# Substitutions in a nanobody directed at a bacterial mRNA interferase

The target was a bacterial mRNA interferase.

Target sequence: MSRVREAPIAPAVRRRGEIWFADLDPIVGREQAGRRPVLIISDDTFSNGPADLVIVCPMTSTLRPIRSFVVIAPPEGGVTVPSAIMCHQVRTISVKRLIERWGAVSGATQQKVSDIVRILIP

Starting nanobody sequence: EVQLLESGGGEVQPGGSLRLSCAASGFTISNYAMSWYRQAPGKQREWVSEINRDGITYYAESVKGRFTISRDNAKNTLYLQMSSLRAEDTAVYYCAKRPPDPYAFNPDHWGQGTLVTVKP

Folding the sequences together gives this model.
Amino acid sequence: MSRVREAPIAPAVRRRGEIWFADLDPIVGREQAGRRPVLIISDDTFSNGPADLVIVCPMTSTLRPIRSFVVIAPPEGGVTVPSAIMCHQVRTISVKRLIERWGAVSGATQQKVSDIVRILIP
Amino acid sequence: EVQLLESGGGEVQPGGSLRLSCAASGFTISNYAMSWYRQAPGKQREWVSEINRDGITYYAESVKGRFTISRDNAKNTLYLQMSSLRAEDTAVYYCAKRPPDPYAFNPDHWGQGTLVTVKP
């Protein structure tokens, strides 16, 4: 007996490279907290899969010349102020923390973030 | 009471220069990131430039190399030096103050704007 399952083509609600405003509370320690934009770095299949999780880099509006920061400027990603993607603060969050899509970053920005994350998280 | 008052706008020929000023009151500008935005007729407001508390400057790609943001902390005034002006730079220019809160991703105060017109 063979089971043929037609995989549903679910609309990709969340895509790699999108910036979403998210609620990251509660936290402990020096984790980035509060409502802030995050960059989705997980692939689209995982991000829309049954685990209800995404892998993200949180963003900060406090810019510092740090190797793990990737700075984007408006209008990229829908940010209204220059903002830094904090590649060292990669975390998995529930999709339920995502509030509102702001936009998407360029392919070049995605590649820069991926390269830094790869170096920082073997 | 926080106030931001822009001045220095006007008509200019292509290739010309203008210096915009933003006089701030009710706060010390060196304690905050300060920005310039612009809005052309019929278009969305767009970010132009920012100077953060440490004096590091950032520019939109469309103005990089032509515009310089600066501040005079003694006069509590933000500046935008514009050179090599083009017709597409025609807009109302706004000064904006950012709160220091890392959870705040929008300016909290805006000026009234000053009009820059680059003649065709």
């Amino acid at each position: 007996m063979s089971r043929v399952r037609e995989a549903p083509i679910a609309p990709a609600v969340r895509r790699r490279g999108e910036i979403w405003f998210a609620d990251l509370d509660p936290i402990v320690g020096r984790e980035q907290a509060g409502r802030r934009p995050v960059l989705i770095i997980s692939d689209d299949t995982f991000s829309n899969g049954p685990a209800d999780l995404v892998i993200v880099c949180p963003m900060t509006s406090t810019l510092r010349p740090i190797r793990s920061f990737v700075v984007i400027a408006p209008p990229e990603g829908g940010v209204t102020v220059p903002s830094a993607i904090m590649c060292h603060q990669v975390r998995t969050i529930s999709v339920k923390r995502l509030i509102e899509r702001w936009g998407a970053v360029s392919g070049a920005t995605q590649q820069k973030v991926s390269d830094i994350v790869r170096i920082l998280i073997p | 009471e926080v106030q931001l008052l822009e001045s220095g706008g006007g008509e200019v020929q292509p290739g010309g220069s203008l210096r915009l000023s933003c006089a701030a009151s009710g706060f010390t500008i060196s304690n905050y990131a300060m920005s310039w935005y612009r809005q052309a007729p019929g278009k969305q407001r767009e970010w132009v430039s920012e100077i953060n508390r440490d004096g590091i400057t950032y520019y939109a790609e469309s103005v990089k190399g032509r515009f310089t943001i600066s501040r005079d902390n003694a006069k509590n005034t933000l500046y935008l030096q514009m050179s090599s002006l083009r017709a597409e730079d025609t807009a109302v220019y706004y000064c904006a103050k950012r709160p220091p809160d890392p959870y705040a991703f929008n300016p909290d105060h805006w000026g009234q704007g000053t009009l820059v017109t680059v003649k065709p």

All structures and outcomes described here were predicted by computation, and none was measured.

## 1. R98G

The CDR3 substitution R98G was expected to reduce affinity relative to the starting design. Arg98 had hydrogen-bonded to the backbone of target Ser61 and rested against target Val81. Glycine has no side chain for either role, which may explain why the mutant could not be placed reliably on the target.

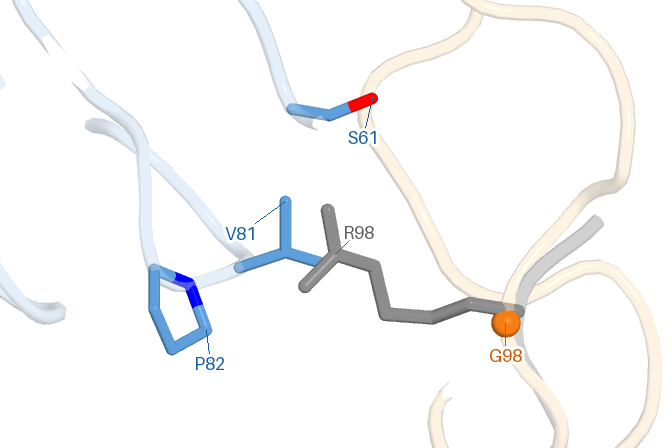
R98G overlaid on the earlier pose, with the old side chain gray, the new residue orange, and target Ser61, Val81 and Pro82 blue. The close-ups each come from a single predicted structure, whose polar contacts are dashed; the discussion ignores those that don't recur across predictions.

## 2. R98W

Affinity was also expected to fall with R98W. No dependable binding geometry emerged, although tryptophan offers ample surface for packing. Bulk alone apparently could not replace the flexible stem and hydrogen-bonding tip of arginine.

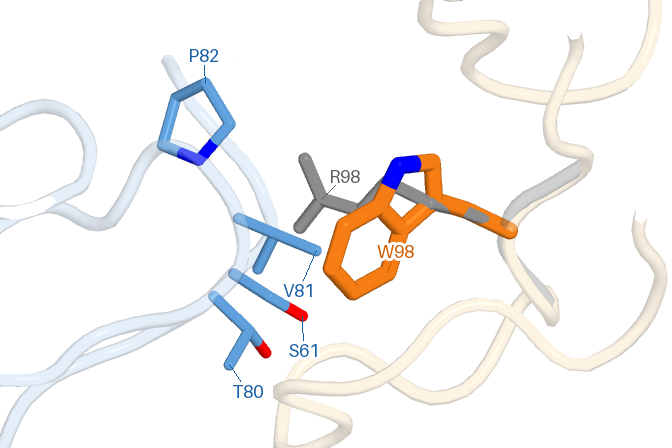
R98W overlaid on the earlier pose, beside target Ser61, Thr80, Val81 and Pro82.

## 3. P107Q

P107Q, further along CDR3, was predicted to reduce affinity. Pro107 had lain against target Val81, whereas the glutamine mutant had no well-defined pose. The proline ring probably supplied both a nonpolar contact and a restraint on the loop, and the starting design was retained.

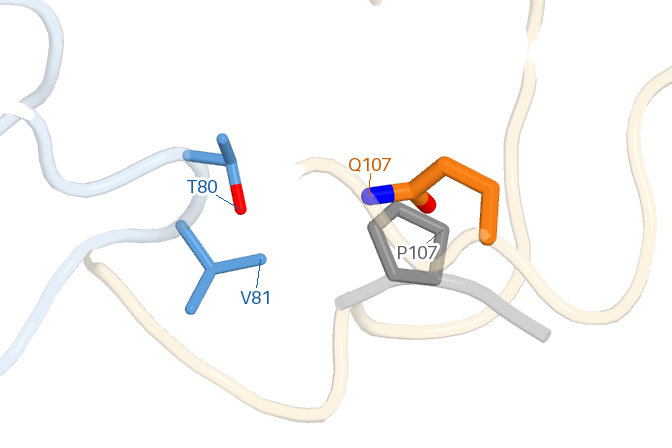
P107Q overlaid on the earlier pose, near target Thr80 and Val81.

## 4. P102E

The CDR3 mutant P102E was expected to enhance affinity and became the best design so far. Pro102 had only grazed target Thr60, Ser61 and Thr62, and Glu102 found no lasting partner. Direct contacts therefore did not explain the gain, though removing proline may have let the loop settle differently.

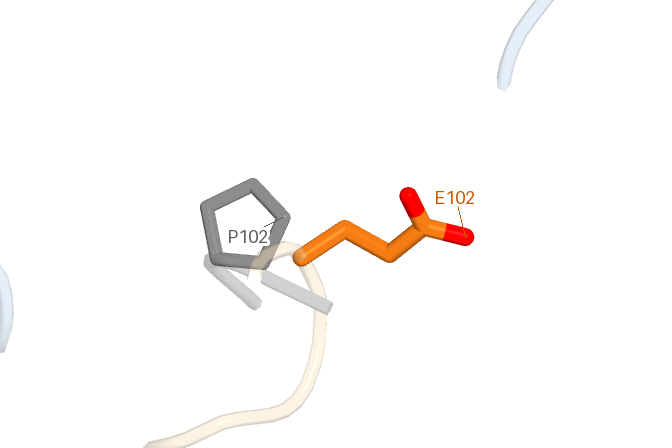
P102E, with the earlier binder overlaid on the new pose and no target residue near enough to be drawn.

## 5. R98V and A104Y

Together, R98V and A104Y were expected to reduce affinity greatly. In the best design so far, Arg98 lay against target Val81, while Ala104 brushed target Ser61 and Val81. The double mutant could not be positioned with confidence. Losing arginine plausibly contributed, as in earlier mutants, but the effect of the bulky tyrosine could not be separated from it.

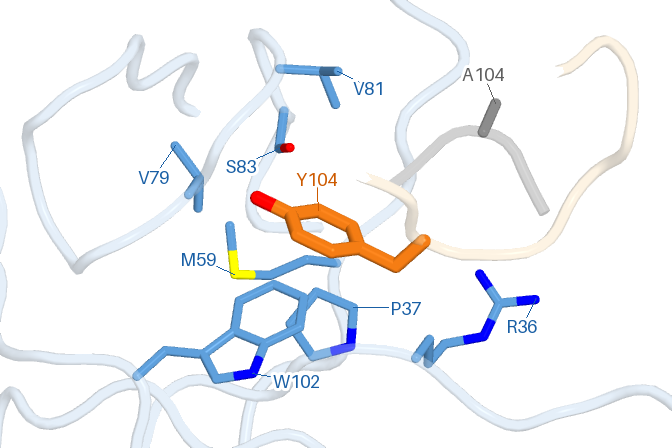
A104Y overlaid on the earlier pose, among target residues including Arg36, Pro37, Met59, Val81 and Trp102.

## 6. Y58A and N106E

Pairing Y58A in CDR2 with N106E in CDR3 left predicted affinity essentially unchanged, and neither was kept. Tyr58 had packed against target Leu63, whereas Ala58 only skimmed target Pro82. Glu106 lacked the hydrogen bond that Asn106 had made to target Thr80, and binder Pro107 lost its packing against target Val81. These contacts seemed dispensable, unless opposing effects had cancelled.

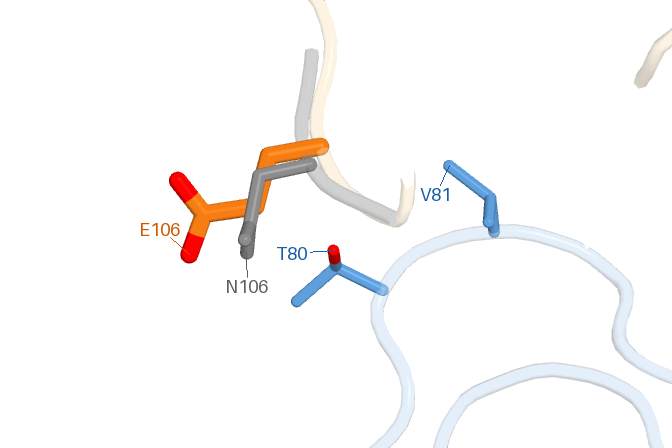
N106E beside target Thr80 and Val81.

## 7. D101S

D101S in CDR3 was expected to enhance affinity, and it was carried forward. Asp101 had made only glancing contact with target Ser61, but Ser101 formed a backbone hydrogen bond to it, and binder Glu102 bonded to the same residue, main chain to main chain. A small, neutral side chain may have let the loop approach more closely.

In the binder framework, Gln44 gained packing against target Pro75 and Trp47 a main-chain hydrogen bond with target Pro74. Binder Glu50, however, parted from target Pro82.

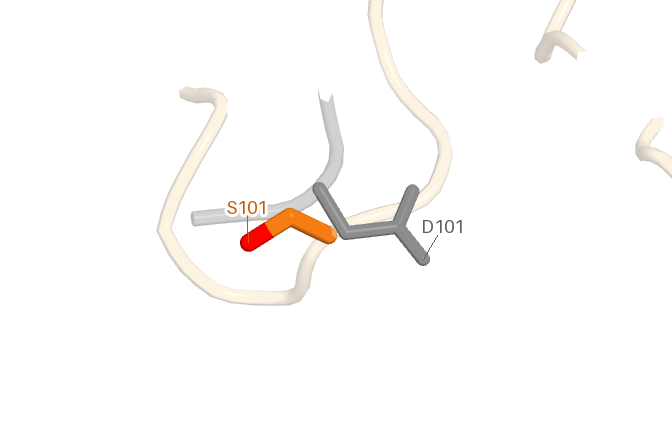
D101S, with no target residue close enough to be shown.

## 8. S101R and F105M

A large reduction in affinity was predicted for S101R combined with F105M. Phe105 had nestled among target Arg36, Pro37, Met59, Thr60, Ser61 and Trp102. Met105 kept the backbone hydrogen bond to target Thr80 but packed only against Trp102. Arg101 made its backbone bond to target Thr62 instead of Ser61, and framework contacts with target Pro74 and Pro75 were lost, although CDR2 gained others. Removal of the aromatic ring was a likely cause, but it was not tested alone.

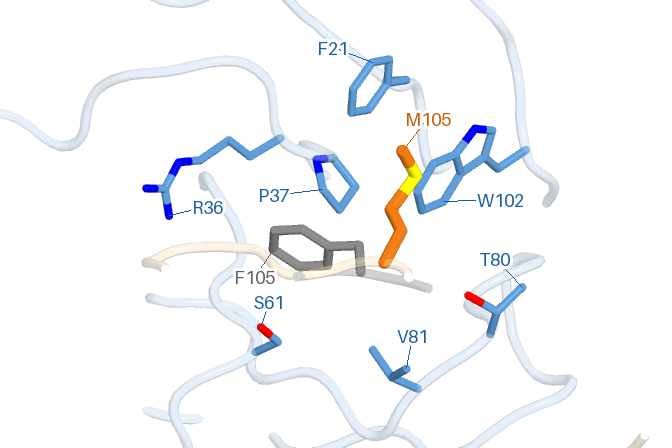
F105M among target residues including Phe21, Arg36, Pro37 and Trp102.

## 9. A104D

On its own, A104D was expected to reduce affinity sharply. Asp104 preserved the backbone hydrogen bond from Ala104 to target Ser61, yet the framework again lost contacts with target Pro74 and Pro75. New contacts with target Pro82 and Thr60 evidently did not compensate. One possible reason was the cost of drawing a carboxylate out of water without giving it a charged partner.

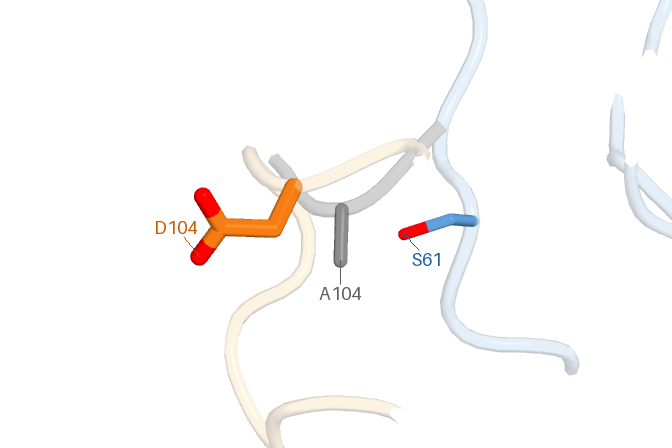
A104D next to target Ser61.

## 10. Y58V and N106G

The mutant carrying Y58V and N106G was expected to enhance affinity and became the best design so far. Tyr58 had packed against target Leu63 and hydrogen-bonded to its backbone, whereas Val58 sat against target Pro82. Gly106 gave up the asparagine's bond to target Thr80 and scarcely reached target Val81.

The binder also shifted. Its Tyr37 and Gln44 lost contacts, while in CDR2 Glu50 met target Pro82, and Asn52 and Ile56 took over hydrogen bonding and packing at target Leu63. Binder Tyr103 now occupied the patch formerly held by Phe105. A smaller side chain and a more flexible backbone may have permitted this rearrangement, but neither substitution could be credited alone.

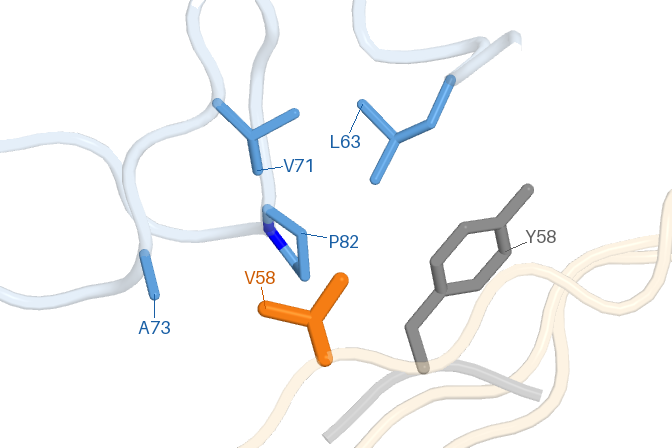
Y58V with target Leu63, Val71, Ala73 and Pro82.

## 11. E102S

No appreciable change in affinity was expected from E102S, so glutamate stayed. Glu102 had formed a salt bridge with target Arg36. Ser102 hydrogen-bonded to that arginine instead and made backbone bonds to target Thr60 and Ser61, suggesting that neutral polar contacts could stand in for the charge.

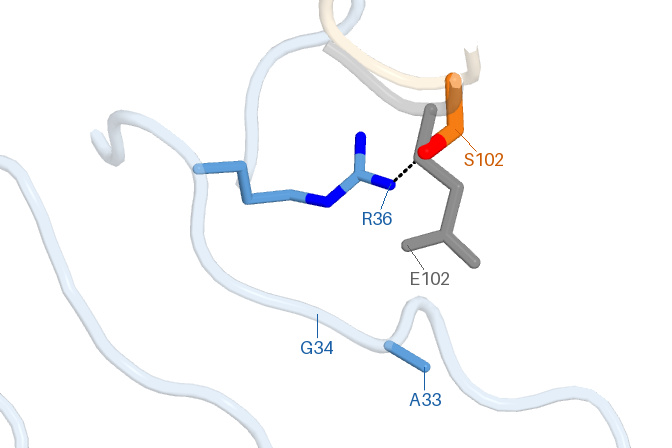
E102S near target Ala33, Gly34 and Arg36.

## 12. Y103D

The CDR3 substitution Y103D was predicted to reduce affinity. Tyr103 had packed against target Arg36, Pro37, Met59, Thr60, Ser61, Val81, Ser83 and Trp102, and had hydrogen-bonded to Ser83. Asp103 offered only a salt bridge to Arg36. Even with another forming between binder Glu102 and target Arg64, charge pairing appeared a poor exchange for broad aromatic packing.

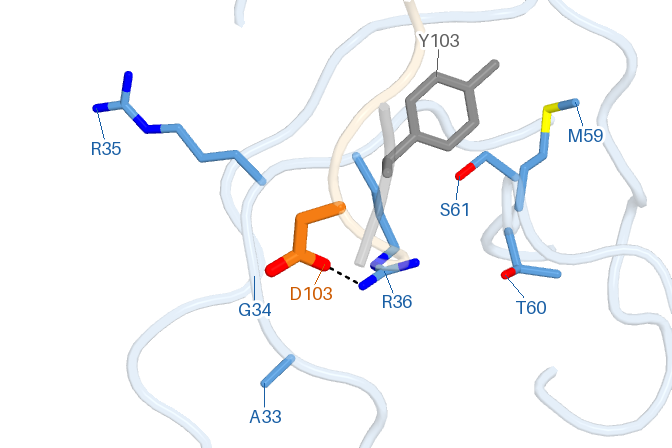
Y103D with target residues including Arg36, Met59, Thr60 and Ser61.

## 13. V58L and E102D

Lower affinity was expected when V58L accompanied E102D. Leu58 reached target Val71 as well as Pro82, and Asp102 kept the salt bridge to target Arg36 while adding backbone bonds to target Thr60 and Ser61. Elsewhere, however, binder Ile56 left target Leu63 and Pro65, and binder Arg98 lost a hydrogen bond to Ser61. These losses may have outweighed the local gains, though which substitution caused them was unresolved.

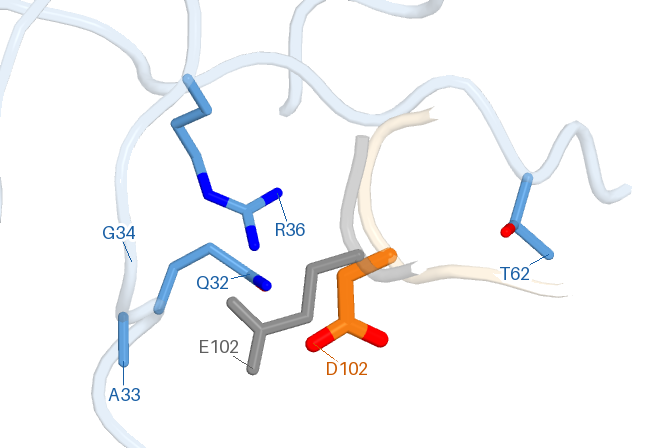
E102D near target Gln32, Ala33, Gly34, Arg36 and Thr62.

## 14. Y103M

Y103M was expected to reduce affinity. Met103 lay against only target Gly34 and Arg36, giving up most of the tyrosine's packing and its hydrogen bond to target Ser83. Binder Phe105 also lost contact with target Phe21, as it had with Y103D. Hydrophobic character alone thus seemed insufficient at this position.

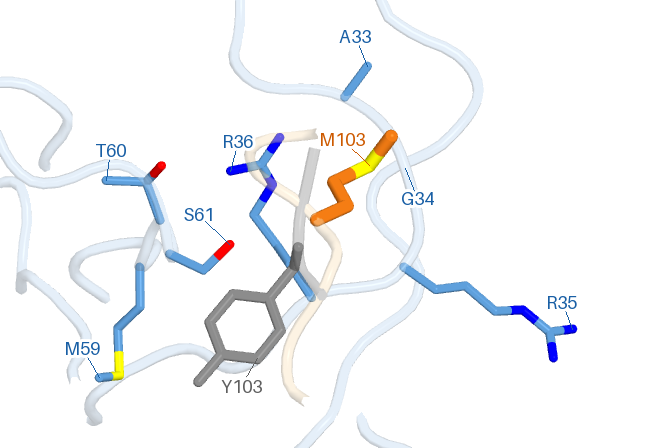
Y103M with target residues including Gly34, Arg36 and Met59.

## 15. E102T and Y103I

Predicted affinity fell steeply with E102T and Y103I. Thr102 made backbone bonds to target Thr60 and Ser61 but lacked the salt bridge to target Arg36, and Ile103 packed against that arginine alone. Binder Phe105 left target Phe21 for Pro37, Thr60 and Ser61, part of the surface the tyrosine had vacated. Loss of the ring probably contributed, although the share due to each substitution was unknown.

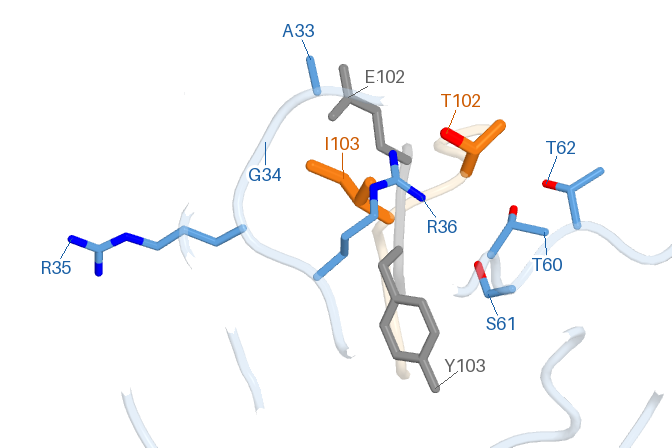
Y103I and E102T with target residues including Arg36, Thr60, Ser61 and Thr62.

## 16. T57I and A104T

T57I in CDR2 and A104T in CDR3 were jointly expected to enhance affinity, and both were kept. Neither Thr57 nor Ile57 maintained contact with the target, and Thr104 made the same backbone hydrogen bond to target Ser61 as Ala104. The contacts revealed neither the reason for the gain nor the substitution responsible.

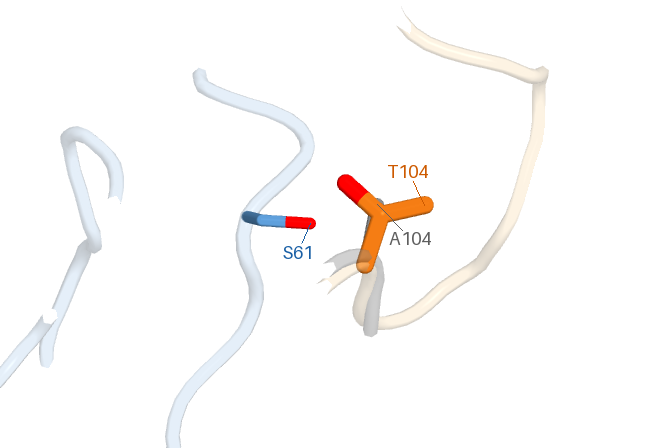
A104T next to target Ser61.

## The best design and what the predictions favored

The best design overall carried T57I, Y58V, D101S, P102E, A104T and N106G. Its predicted affinity was far above that of the starting design, and its interface was modelled with moderate confidence.

Final nanobody sequence: EVQLLESGGGEVQPGGSLRLSCAASGFTISNYAMSWYRQAPGKQREWVSEINRDGIIVYAESVKGRFTISRDNAKNTLYLQMSSLRAEDTAVYYCAKRPPSEYTFGPDHWGQGTLVTVKP

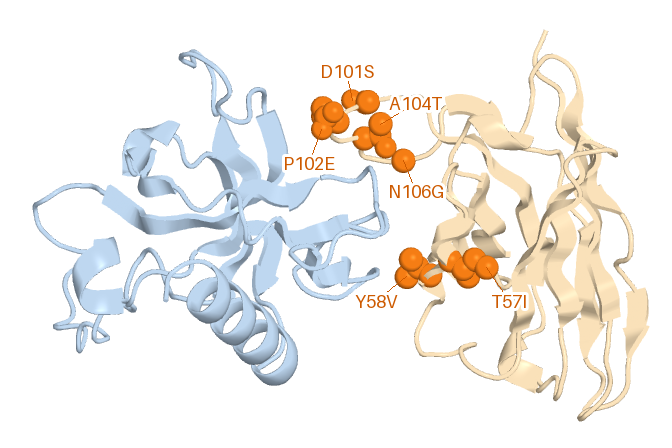
The final complex, with the target pale blue, the binder pale orange, and side chains that differ from the start as orange spheres.

Above all, the predictions favored aromatic side chains in CDR3. Binder Tyr103 covered the target patch around Arg36, Pro37 and Trp102 and hydrogen-bonded to target Ser83, while binder Phe105 lay against target Phe21 and Trp102. Arginine was preferred at binder position 98, where it combined hydrogen bonding to target Ser61 with packing against target Val81, and proline was preferred to glutamine at 107.

The target stretch from Thr60 to Thr62 was held largely through the backbone of binder residues 101, 102 and 104. Serine suited 101, glutamate or serine suited 102, and alanine or threonine was accommodated at 104. In CDR2, Asn52 and Ile56 engaged the target loop around Leu63, while binder Trp47, Glu50 and Val58 gathered at target Pro82. The compact valine was favored in combination with glycine at 106.

The predictions argued against replacing binder Arg98 or Tyr103, against aspartate at 101 or 104 and, less directly, against removing the ring of Phe105. They favored keeping broad aromatic packing and backbone hydrogen bonds over adding a salt bridge or a local contact at the expense of the wider interface.